# Designing an antibody Fv against an anti-sigma factor antagonist

This site asks a binder to satisfy several kinds of chemistry at once. One part is a pair of target strands, L32 to S37 and H47 to A49, offering backbone hydrogen-bonding groups beside small and greasy side chains. Around them lie loops with exposed aromatic rings (F4, F5, F13), small residues (A12, G14, A16) and scattered charges (E33, R38, R59, R83). A binder must cover the greasy patches without leaving the polar groups and charges unanswered.

The target is an anti-sigma factor antagonist from Saccharopolyspora, possibly a single domain of it. Proteins of this family help control transcription by binding anti-sigma factors.

Target: MTAFFPHETTTAFGPARGPIDPVAAASPPASLELGSSRPTSAAAVVHVAGELDAETTPRLHELLAPRLSSDAETVIIDLSGLRFLGVTGLRLLAHAHRSATSRSTALRLVDGPVCVDRALHAAGWTGTVPTYPSVAAALAATTRFRATG

The binder is an antibody Fv, a VH paired with a VL, numbered sequentially along each chain.

Starting design: VH: QVQLVQSGAEVKKPGSSVKVSCKASGGTISNYAISWVRQAPGQGLEWMGGIVPSFEFLNYAQKFQGRVTITADESTSTAYMELSSLRSEDTAVYYCARGPRATIATIGHLLYFLGIWGQGTTVTVSS VL: QSALTQPASVSASPGQSITISCTGTSSDVGYGSPFSWYQQHPGKAPKLLIFDDSKRPSGVSHRFSGSKSGNTASLTISGLQAEDEADYYCSSRRNHLRLVFGTGTKVTVL

The two are predicted to dock like this:
Amino acid sequence: MTAFFPHETTTAFGPARGPIDPVAAASPPASLELGSSRPTSAAAVVHVAGELDAETTPRLHELLAPRLSSDAETVIIDLSGLRFLGVTGLRLLAHAHRSATSRSTALRLVDGPVCVDRALHAAGWTGTVPTYPSVAAALAATTRFRATG
Amino acid sequence: QVQLVQSGAEVKKPGSSVKVSCKASGGTISNYAISWVRQAPGQGLEWMGGIVPSFEFLNYAQKFQGRVTITADESTSTAYMELSSLRSEDTAVYYCARGPRATIATIGHLLYFLGIWGQGTTVTVSS
Amino acid sequence: QSALTQPASVSASPGQSITISCTGTSSDVGYGSPFSWYQQHPGKAPKLLIFDDSKRPSGVSHRFSGSKSGNTASLTISGLQAEDEADYYCSSRRNHLRLVFGTGTKVTVL
Repeated sequence: MTAFFPHETTTAFGPARGPIDPVAAASPPASLELGSSRPTSAAAVVHVAGELDAETTPRLHELLAPRLSSDAETVIIDLSGLRFLGVTGLRLLAHAHRSATSRSTALRLVDGPVCVDRALHAAGWTGTVPTYPSVAAALAATTRFRATG
Repeated sequence: QVQLVQSGAEVKKPGSSVKVSCKASGGTISNYAISWVRQAPGQGLEWMGGIVPSFEFLNYAQKFQGRVTITADESTSTAYMELSSLRSEDTAVYYCARGPRATIATIGHLLYFLGIWGQGTTVTVSS
Repeated sequence: QSALTQPASVSASPGQSITISCTGTSSDVGYGSPFSWYQQHPGKAPKLLIFDDSKRPSGVSHRFSGSKSGNTASLTISGLQAEDEADYYCSSRRNHLRLVFGTGTKVTVL
């Protein structure tokens, strides 16, 4: 699965390029808001709010990838603030699942609103990665505490 | 009873960095959301980001992502905000403010009111 | 881009009551996110007046009251006094992770 995150580079030799100059790219309006936390020494949480689509998904990948390769035993993706989950976002979540599995890291999701939960269900996700109603529930869970939603 | 005391005013050249401190006296910052808010001359309040030190919670406003770094030292009850690549538009008063106590049940839903404010730190970026 | 909308200024005579509105869109306020209100005198830090739409911290006068209807919060100052002359800001959460302030209202006591 190849990463779908174009690298924008400035070249000295090309014709005038799109808005990669520091001023034009400095402050685009954000439709995705992200946070991180480490509520215990064993668990890392990535908090996601807004819209996860082709334009915004690379930002989540940048935040998530170091947590998936860290010494955390559990990585939690908190979707509770997400308003929209597109195909690119679903692919990133599938990549995160494969990465966690290869490292024997537990990956857990916190439920989003109904429209996001429906997107996950339609993609066949709810039986693959455990989902929980809150960060607290996802932290308290054991292997015997399967995603029951 | 709890006070937030900020470092003194600074004059900076464009392209440099500034680091503002915010020390809590009479209380702690460890389990509290500490926000940084700035106000340009004649302008409104603009939230920059926040931290909950004990949970290592960090959240930056997208506008400042890549230029702002928020840290804390729990042993001295001091939060810090560093803003790099300064421009004249960064001339403002920078405030720290303490929000509500955070718990595991509330991390991801913080930052809804700011109860205690520092006195502000004026940063002037002159060309 | 999205700030909560407030009137730029309001003025009234001492003893009168004023109401300051603060309006957001549903994307500005999230899932019924509560509003807060701040008072700022010139050259001073903001001071929290109202949180959770209508609650006052200890030490805030009962002359300040807050309410919310839909995506509009209101701050009412009754019995207006000279020291109430200040700028007033509302705030609420946008999504779960971002605090948003209103555009600010200057209150002038005539």

All structures and binding outcomes here are computed; none has been measured.

In the starting design, VH CDR-H2 runs along the target strands, where F55 and L58 make backbone-to-backbone hydrogen bonds with the target's R38 and S36. In VL CDR-L3, L97 sits among the target's E33, L34, H47, V48 and A49, and R98 forms a salt bridge with E33. This is the first working design.

## Trial 1: VH L58->Y / VL L97->F / VL R98->P

The VH L58->Y / VL L97->F / VL R98->P variant is scored against the working design, and its predicted binding is judged far worse. The working design stays. L58 offers the target's S36 a backbone hydrogen bond, L97 fills the greasy patch around L34 and V48, and R98 pairs with E33. The model cannot place the variant reliably, so its new contacts are unknown. Proline has no charge to offer E33, which may contribute, but the three edits cannot be separated.

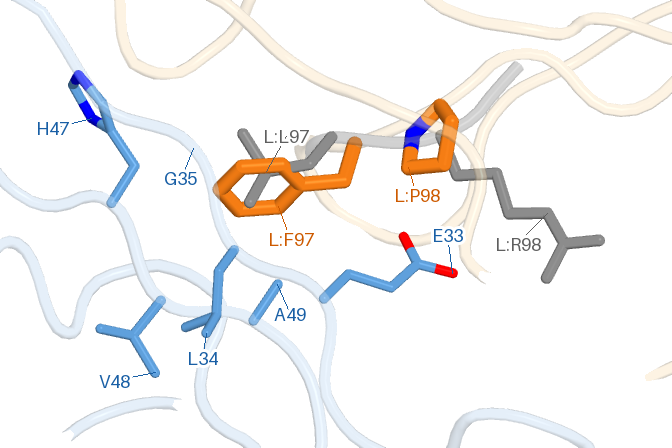
VL L97->F and R98->P near target residues E33, L34, G35, H47, V48 and A49, with the old side chains in gray, the new ones in orange and the target in blue; the variant is laid onto the earlier design's pose. Only one of the repeated predictions is pictured each time, with dashes for its possible hydrogen bonds; the text goes by what most predictions agree on, which may be fewer bonds.

## Trial 2: VH L111->P

Given VH L111->P, the model expects improved binding. The variant becomes the working design. L111, in CDR-H3, has no lasting contact with the target, whereas P111 rests against the target's F13. The pose also shifts, bringing VH P100 against A12 and F13, and VH T106 against F13. Proline's ring restricts the backbone, which may help this loop hold a shape that meets F13.

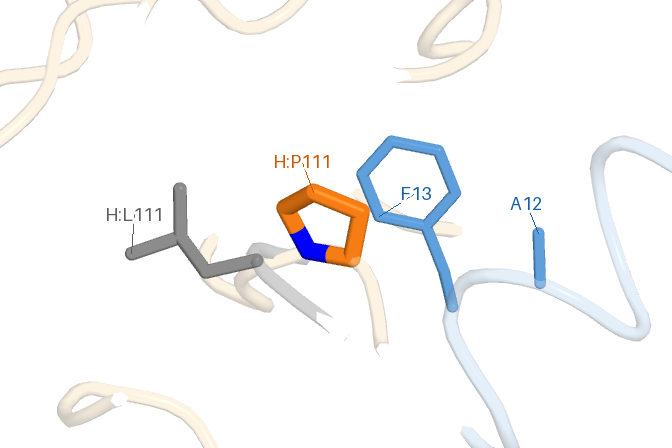
VH L111->P near target residues A12 and F13, with the old binder laid onto the new pose.

## Trial 3: VH Y112->W

Introduced into the working design, VH Y112->W produces a predicted loss in binding. The working design stays. Y112, in CDR-H3, lies against the target's A12, F13 and G14 and makes a backbone-to-backbone hydrogen bond with A12. W112 keeps no lasting contact. The pose moves, and P100 and T106 lose their contacts with A12 and F13. Tryptophan is bulkier than tyrosine, and probably fits poorly in this close-set spot.

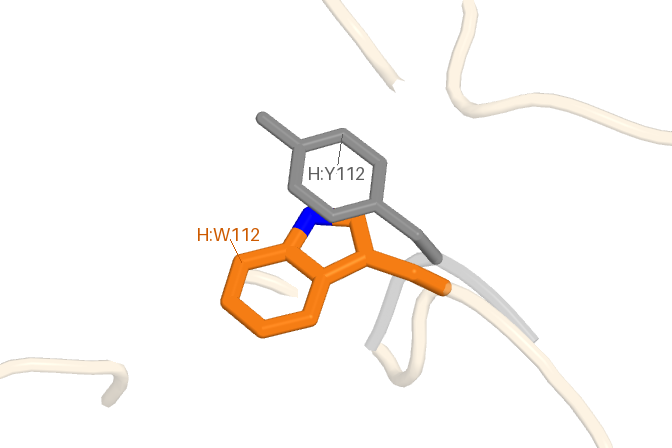
VH Y112->W, with the old binder laid onto the new pose and no target residue close enough to be drawn.

## Trial 4: VL Y31->V

For the VL Y31->V variant, predicted binding affinity declines. The working design stays. Y31, in CDR-L1, touches the target's P19; V31 has no lasting contact. The pose shifts, and VL N95 gains a hydrogen bond to R83, while VH P100 and T106 again lose A12 and F13. Valine is smaller and lacks the aromatic ring, so it likely cannot cover the same surface.

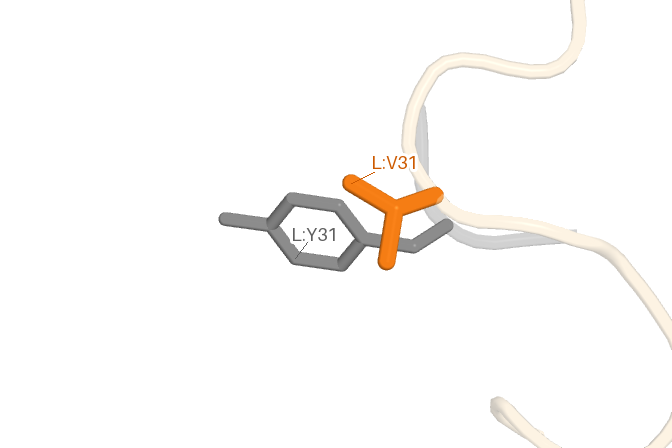
VL Y31->V, with the old binder laid onto the new pose and no target residue close enough to be drawn.

## Trial 5: VH R101->T / VL L97->I

Our model suggests that VH R101->T / VL L97->I strongly hinders recognition of the target. The working design stays. R101, in CDR-H3, only grazes the target's T9 and F13, while L97 is buried among E33, L34, H47, V48 and A49. The variant has no reliable predicted placement. Isoleucine is as greasy as leucine, so lost hydrophobicity at 97 does not explain the drop, and the contacts do not show which edit is responsible.

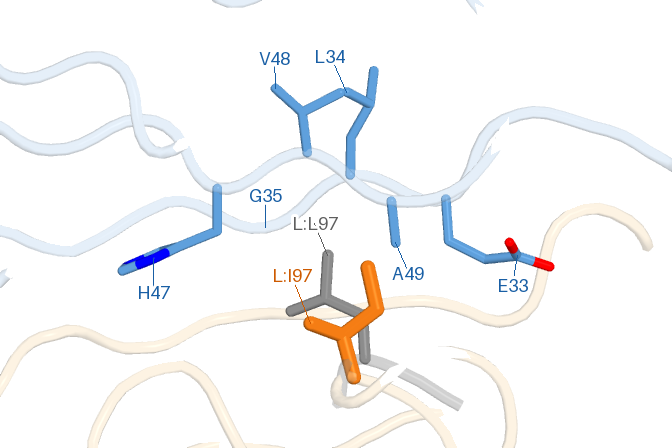
VL L97->I near target residues E33, L34, G35, H47, V48 and A49, with the variant laid onto the earlier design's pose.

## Trial 6: VH P111->I

Upon VH P111->I, the complex with the target is predicted to form less readily. The working design stays. P111 lies against the target's F13; I111 has no lasting contact there. The pose shifts, VL N95 gains a hydrogen bond to R83, and P100 and T106 lose their places beside A12 and F13. Isoleucine is greasy too, so greasiness alone seems not to be what this position needs; proline's stiffer backbone may matter more.

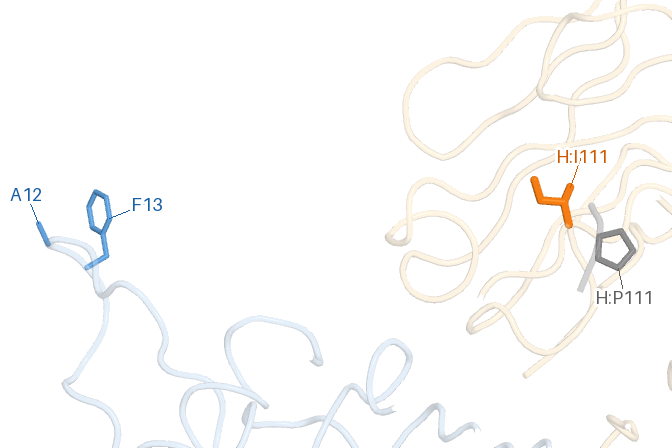
VH P111->I near target residues A12 and F13.

## Trial 7: VL L97->T

The VL L97->T variant is scored against the working design, and its predicted binding is judged far worse. The working design stays. This edit stands alone, so the drop belongs to position 97. L97 touches the target's E33, L34, H47, V48 and A49; the variant cannot be placed with confidence. Threonine is smaller and more polar than leucine, and probably fills this largely greasy patch less well.

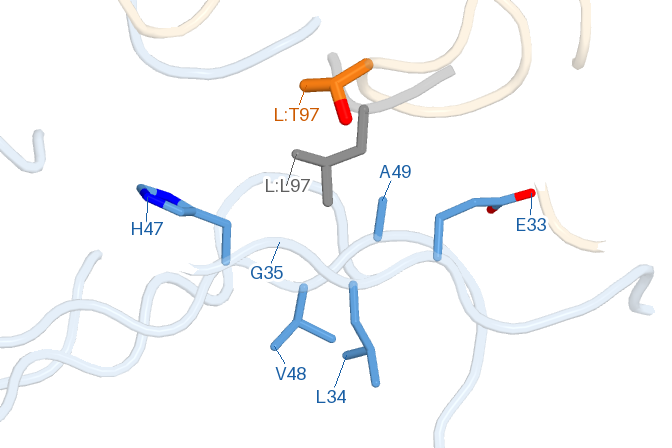
VL L97->T near target residues E33, L34, G35, H47, V48 and A49, with the variant laid onto the earlier design's pose.

## Trial 8: VH H109->P / VH L110->Y

Given VH H109->P / VH L110->Y, the model expects strongly diminished binding. The working design stays. H109, in CDR-H3, rests on the target's F13 and A16, and its side chain hydrogen-bonds to the backbone of P15 and A16. Its neighbor L110 makes only slight contact with F13. The variant's pose is too uncertain to read. Proline cannot replace the histidine side chain's hydrogen bonds, but whether that loss, or the larger tyrosine, matters more is unresolved.

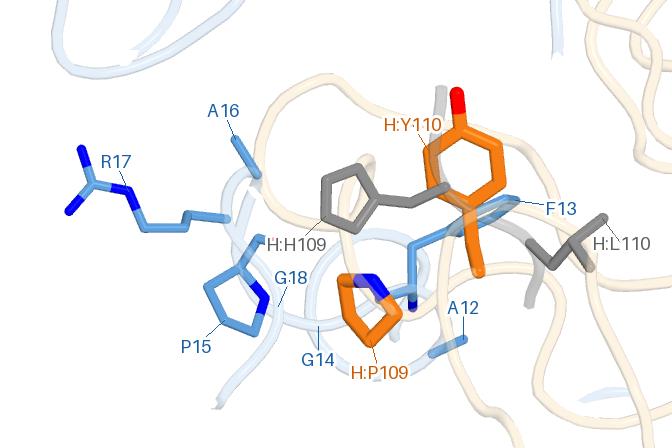
VH H109->P and L110->Y near target residues A12, F13, G14, P15, A16, R17 and G18, with the variant laid onto the earlier design's pose.

## Trial 9: VH H109->I / VL S27->Y

Introduced into the working design, VH H109->I / VL S27->Y produces a predicted gain in binding. The variant becomes the working design. I109 stays against the target's F13 and A16 but gives up the histidine's hydrogen bonds to P15 and A16. In CDR-L1, S27 has no lasting contact, while Y27 lies against R83 and hydrogen-bonds to S31. Two smaller contacts disappear: VH I107 with S37, and VH Y112 with G14. Tyrosine's larger, aromatic side chain may account for the new reach to R83, though the edits' effects on binding are not separated.

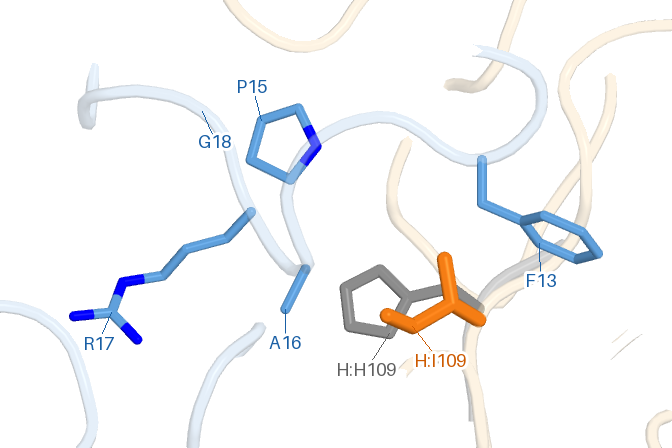
VH H109->I near target residues F13, P15, A16, R17 and G18.

## Trial 10: VH F55->Y / VH A105->E / VL H96->N

For the VH F55->Y / VH A105->E / VL H96->N variant, predicted binding affinity improves. The variant becomes the working design. Y55 keeps both the backbone hydrogen bond with the target's R38 and the contact with P39. E105, in CDR-H3, gains only a slight touch on A136. In CDR-L3, H96 brushes several residues, whereas N96 settles against A16 and hydrogen-bonds to S80. VH Y112 also regains G14. Asparagine is small and polar, which may suit the spot beside S80, but credit cannot be divided among the three edits.

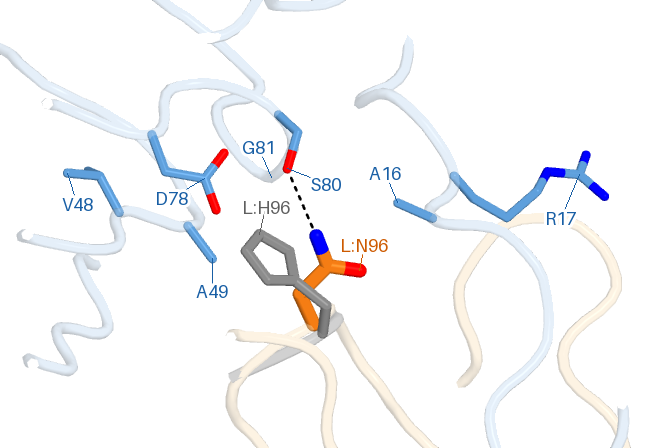
VL H96->N near target residues A16, R17, V48, A49, D78, S80 and G81.

## Trial 11: VH Y32->A / VL Y31->Q / VL N96->S

Our model suggests that VH Y32->A / VL Y31->Q / VL N96->S leaves recognition of the target about the same. The working design stays. In CDR-H1, Y32 has a slight contact with the target's E8 that A32 loses. VL Y31 grazes R17 and G18, while Q31 meets D21 and hydrogen-bonds to it. S96 loses the hydrogen bond to S80 and touches A16, A49 and G81 only lightly. Elsewhere, VH I109 regains A16 and VL F51 loses P6. The polar gain at 31 may offset the losses, though the combined result cannot confirm it.

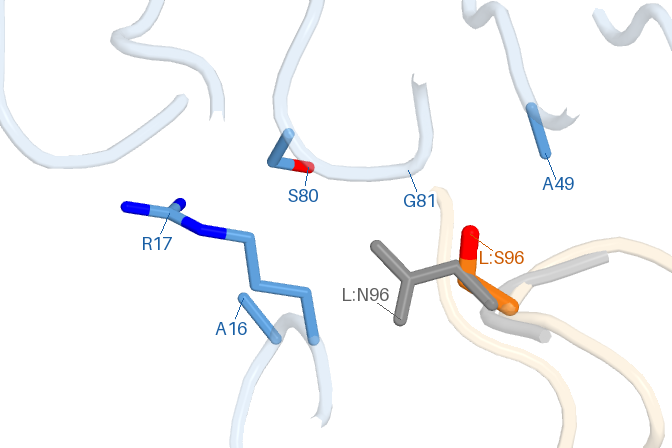
VL N96->S near target residues A16, R17, A49, S80 and G81.

## Trial 12: VH G99->M / VH P100->V / VH A102->Y

Upon VH G99->M / VH P100->V / VH A102->Y, the complex with the target is predicted to form far less readily. The working design stays. All three sit in CDR-H3. P100 lies against the target's E8, A12 and F13, A102 slightly touches F13, and G99 has no lasting contact. The variant gives no dependable pose. Methionine and tyrosine are much larger than the glycine and alanine they replace and may crowd the loop, but no single edit can be blamed.

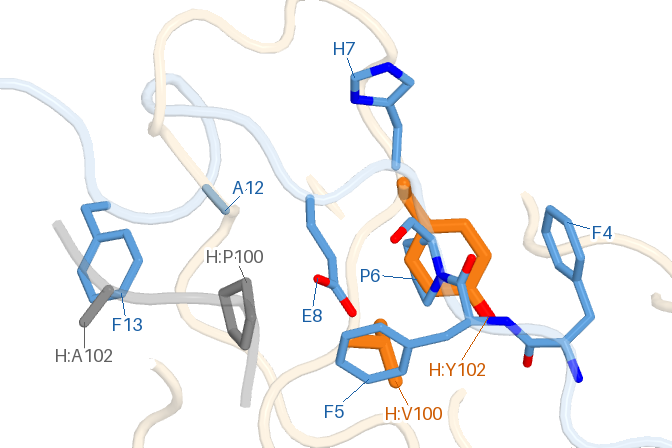
VH P100->V and A102->Y near target residues F4, F5, P6, H7, E8, A12 and F13, with the variant laid onto the earlier design's pose.

## Trial 13: VL Y31->D / VL L97->D

The VL Y31->D / VL L97->D variant is scored against the working design, and its predicted binding is judged far worse. The working design stays. Y31 only grazes the target's R17 and G18, while L97 still fills the patch formed by E33, L34, H47, V48 and A49. The new contacts cannot be read with confidence. Aspartate at 97 would put a negative charge near E33 and among greasy side chains, a likely source of trouble, though the paired edit leaves some doubt.

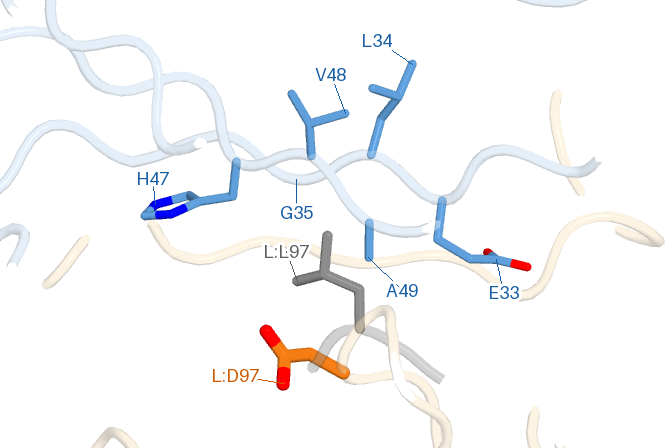
VL L97->D near target residues E33, L34, G35, H47, V48 and A49, with the variant laid onto the earlier design's pose.

## Trial 14: VH F113->A

Given VH F113->A, the model expects diminished binding. The working design stays. F113, in CDR-H3, lies against the target's A12; A113 has no lasting contact. VH P100 also loses A12, and the backbone hydrogen bond between Y112 and A12 disappears. VL R94 gains a hydrogen bond to S31, which evidently does not compensate in the prediction. Alanine lacks the large aromatic surface of phenylalanine, the likeliest reason for the loss.

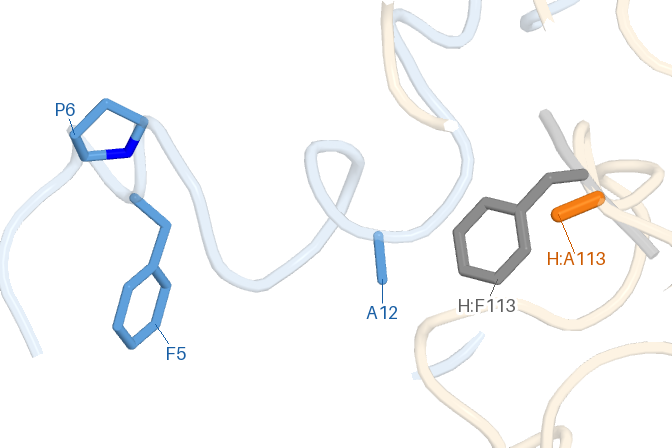
VH F113->A near target residues F5, P6 and A12.

## Trial 15: VH L58->E / VL Y27->D / VL S58->N

Introduced into the working design, VH L58->E / VL Y27->D / VL S58->N produces a predicted loss in binding. The working design stays. E58 keeps the backbone hydrogen bond with the target's S36. Y27 lies against P28 and R83 and hydrogen-bonds to R83 through its own backbone; D27 retains only a faint touch on P28. In CDR-L2, S58 rests on F4, while N58 moves to A3 and forms a backbone-to-backbone hydrogen bond with F4. The pose shifts: VL V29 gains R83, but VH Y112 loses its backbone bond with A12, VH I116 loses F5, and VL R98 loses its salt bridge with E33. Aspartate's lack of an aromatic ring may weaken the hold at 27, but the edits remain entangled.

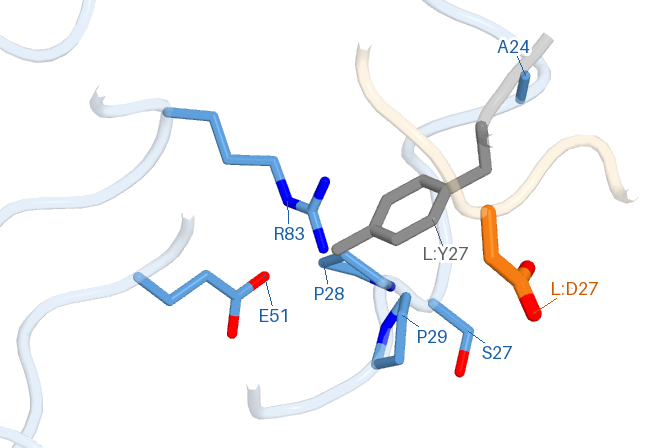
VL Y27->D near target residues A24, S27, P28, P29, E51 and R83.

## Trial 16: VH F57->L

For the VH F57->L variant, predicted binding affinity declines sharply. The working design stays. F57, in CDR-H2, touches the target's S37 and H47; L57 keeps S37 but loses H47. The side chain of VH N59 loses its hydrogen bond to the backbone of L34, and P100 and Y112 lose contacts with A12. Leucine is greasy but not aromatic, so the missing ring probably explains the lost contact with H47.

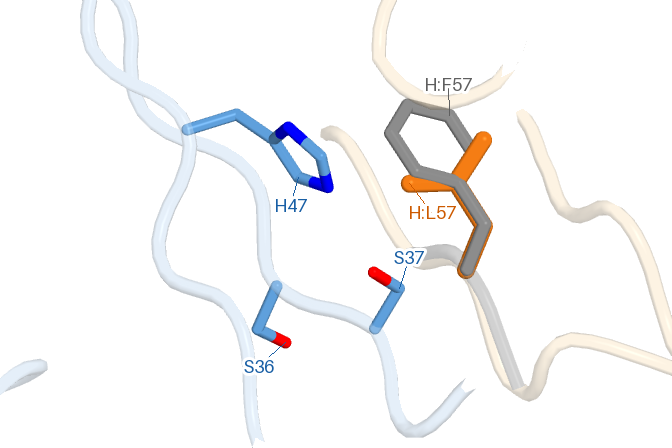
VH F57->L near target residues S36, S37 and H47.

## Trial 17: VH N59->T / VH Y112->W / VL R94->N

Our model suggests that VH N59->T / VH Y112->W / VL R94->N strongly hinders recognition of the target. The working design stays. N59 uses its side chain to hydrogen-bond to the backbone of the target's L34, Y112 joins A12, F13 and G14, and R94 lightly touches E33 and R83. The variant has no trustworthy placement. Tryptophan's extra bulk at 112 may again be a problem, as when that edit was tried alone, but the other two edits may contribute.

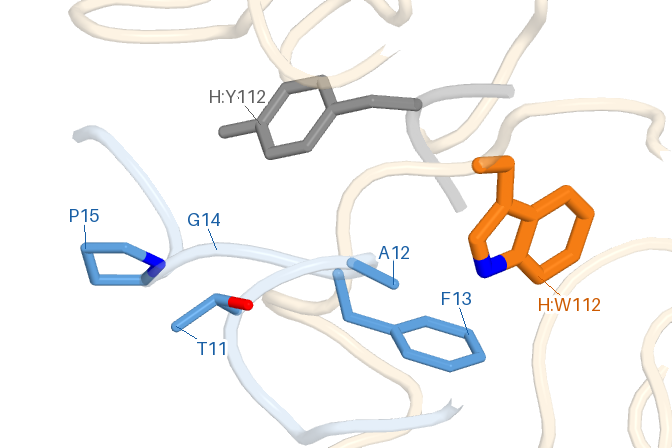
VH Y112->W near target residues T11, A12, F13, G14 and P15, with the variant laid onto the earlier design's pose.

## The best design

The best design is the one adopted in trial 10. It carries VH F55->Y, A105->E, H109->I and L111->P, with VL S27->Y and H96->N. Its predicted binding is far better than the starting design's, and its modelled interface is confident.

Final design: VH: QVQLVQSGAEVKKPGSSVKVSCKASGGTISNYAISWVRQAPGQGLEWMGGIVPSYEFLNYAQKFQGRVTITADESTSTAYMELSSLRSEDTAVYYCARGPRATIETIGILPYFLGIWGQGTTVTVSS VL: QSALTQPASVSASPGQSITISCTGTSYDVGYGSPFSWYQQHPGKAPKLLIFDDSKRPSGVSHRFSGSKSGNTASLTISGLQAEDEADYYCSSRRNNLRLVFGTGTKVTVL

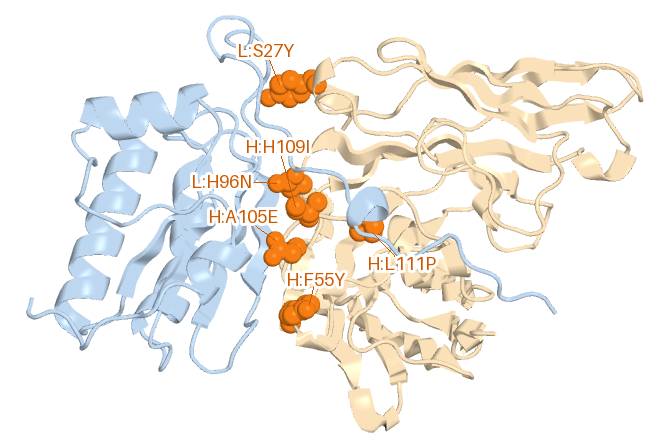
The whole final complex, with the target in pale blue, the binder in pale orange and the side chains that differ from the start as orange spheres.

## What this target wants from a binder

The predictions favor leucine at VL 97, facing the target's L34, V48 and A49. Threonine alone is far worse there, and phenylalanine, isoleucine and aspartate all appear in far worse combinations. Beside it, a positive charge at VL 98 suits E33, though no edit isolates that residue.

Along the target strands, VH 57 wants an aromatic ring: leucine keeps S37 but loses H47, at a large predicted cost. VH 58 meets S36 through its backbone, and that bond survives a change to glutamate, although the combination carrying it is worse. VH 59 offers a side-chain hydrogen bond to L34, worth keeping but tested only in company.

Around A12 and F13, CDR-H3 needs a close fit. The predictions favor proline at VH 111 over leucine or isoleucine, tyrosine at 112 over tryptophan, and phenylalanine at 113 over alanine. At 109, isoleucine belongs to a winning pair and proline to a losing one, so that preference is less certain.

On the VL side, tyrosine at 27 suits R83, and a small polar residue at 96 suits the area near S80, both with the doubt that comes from grouped edits. At VL 31, valine alone is worse, while glutamine is tolerated in a combination.

What to avoid, on these predictions, is swapping L97 even for similar greasy residues, trimming the aromatic rings at VH 57 and 113, or adding bulk at VH 112. A gained hydrogen bond elsewhere does not reliably make up for losing the contacts around A12 and F13.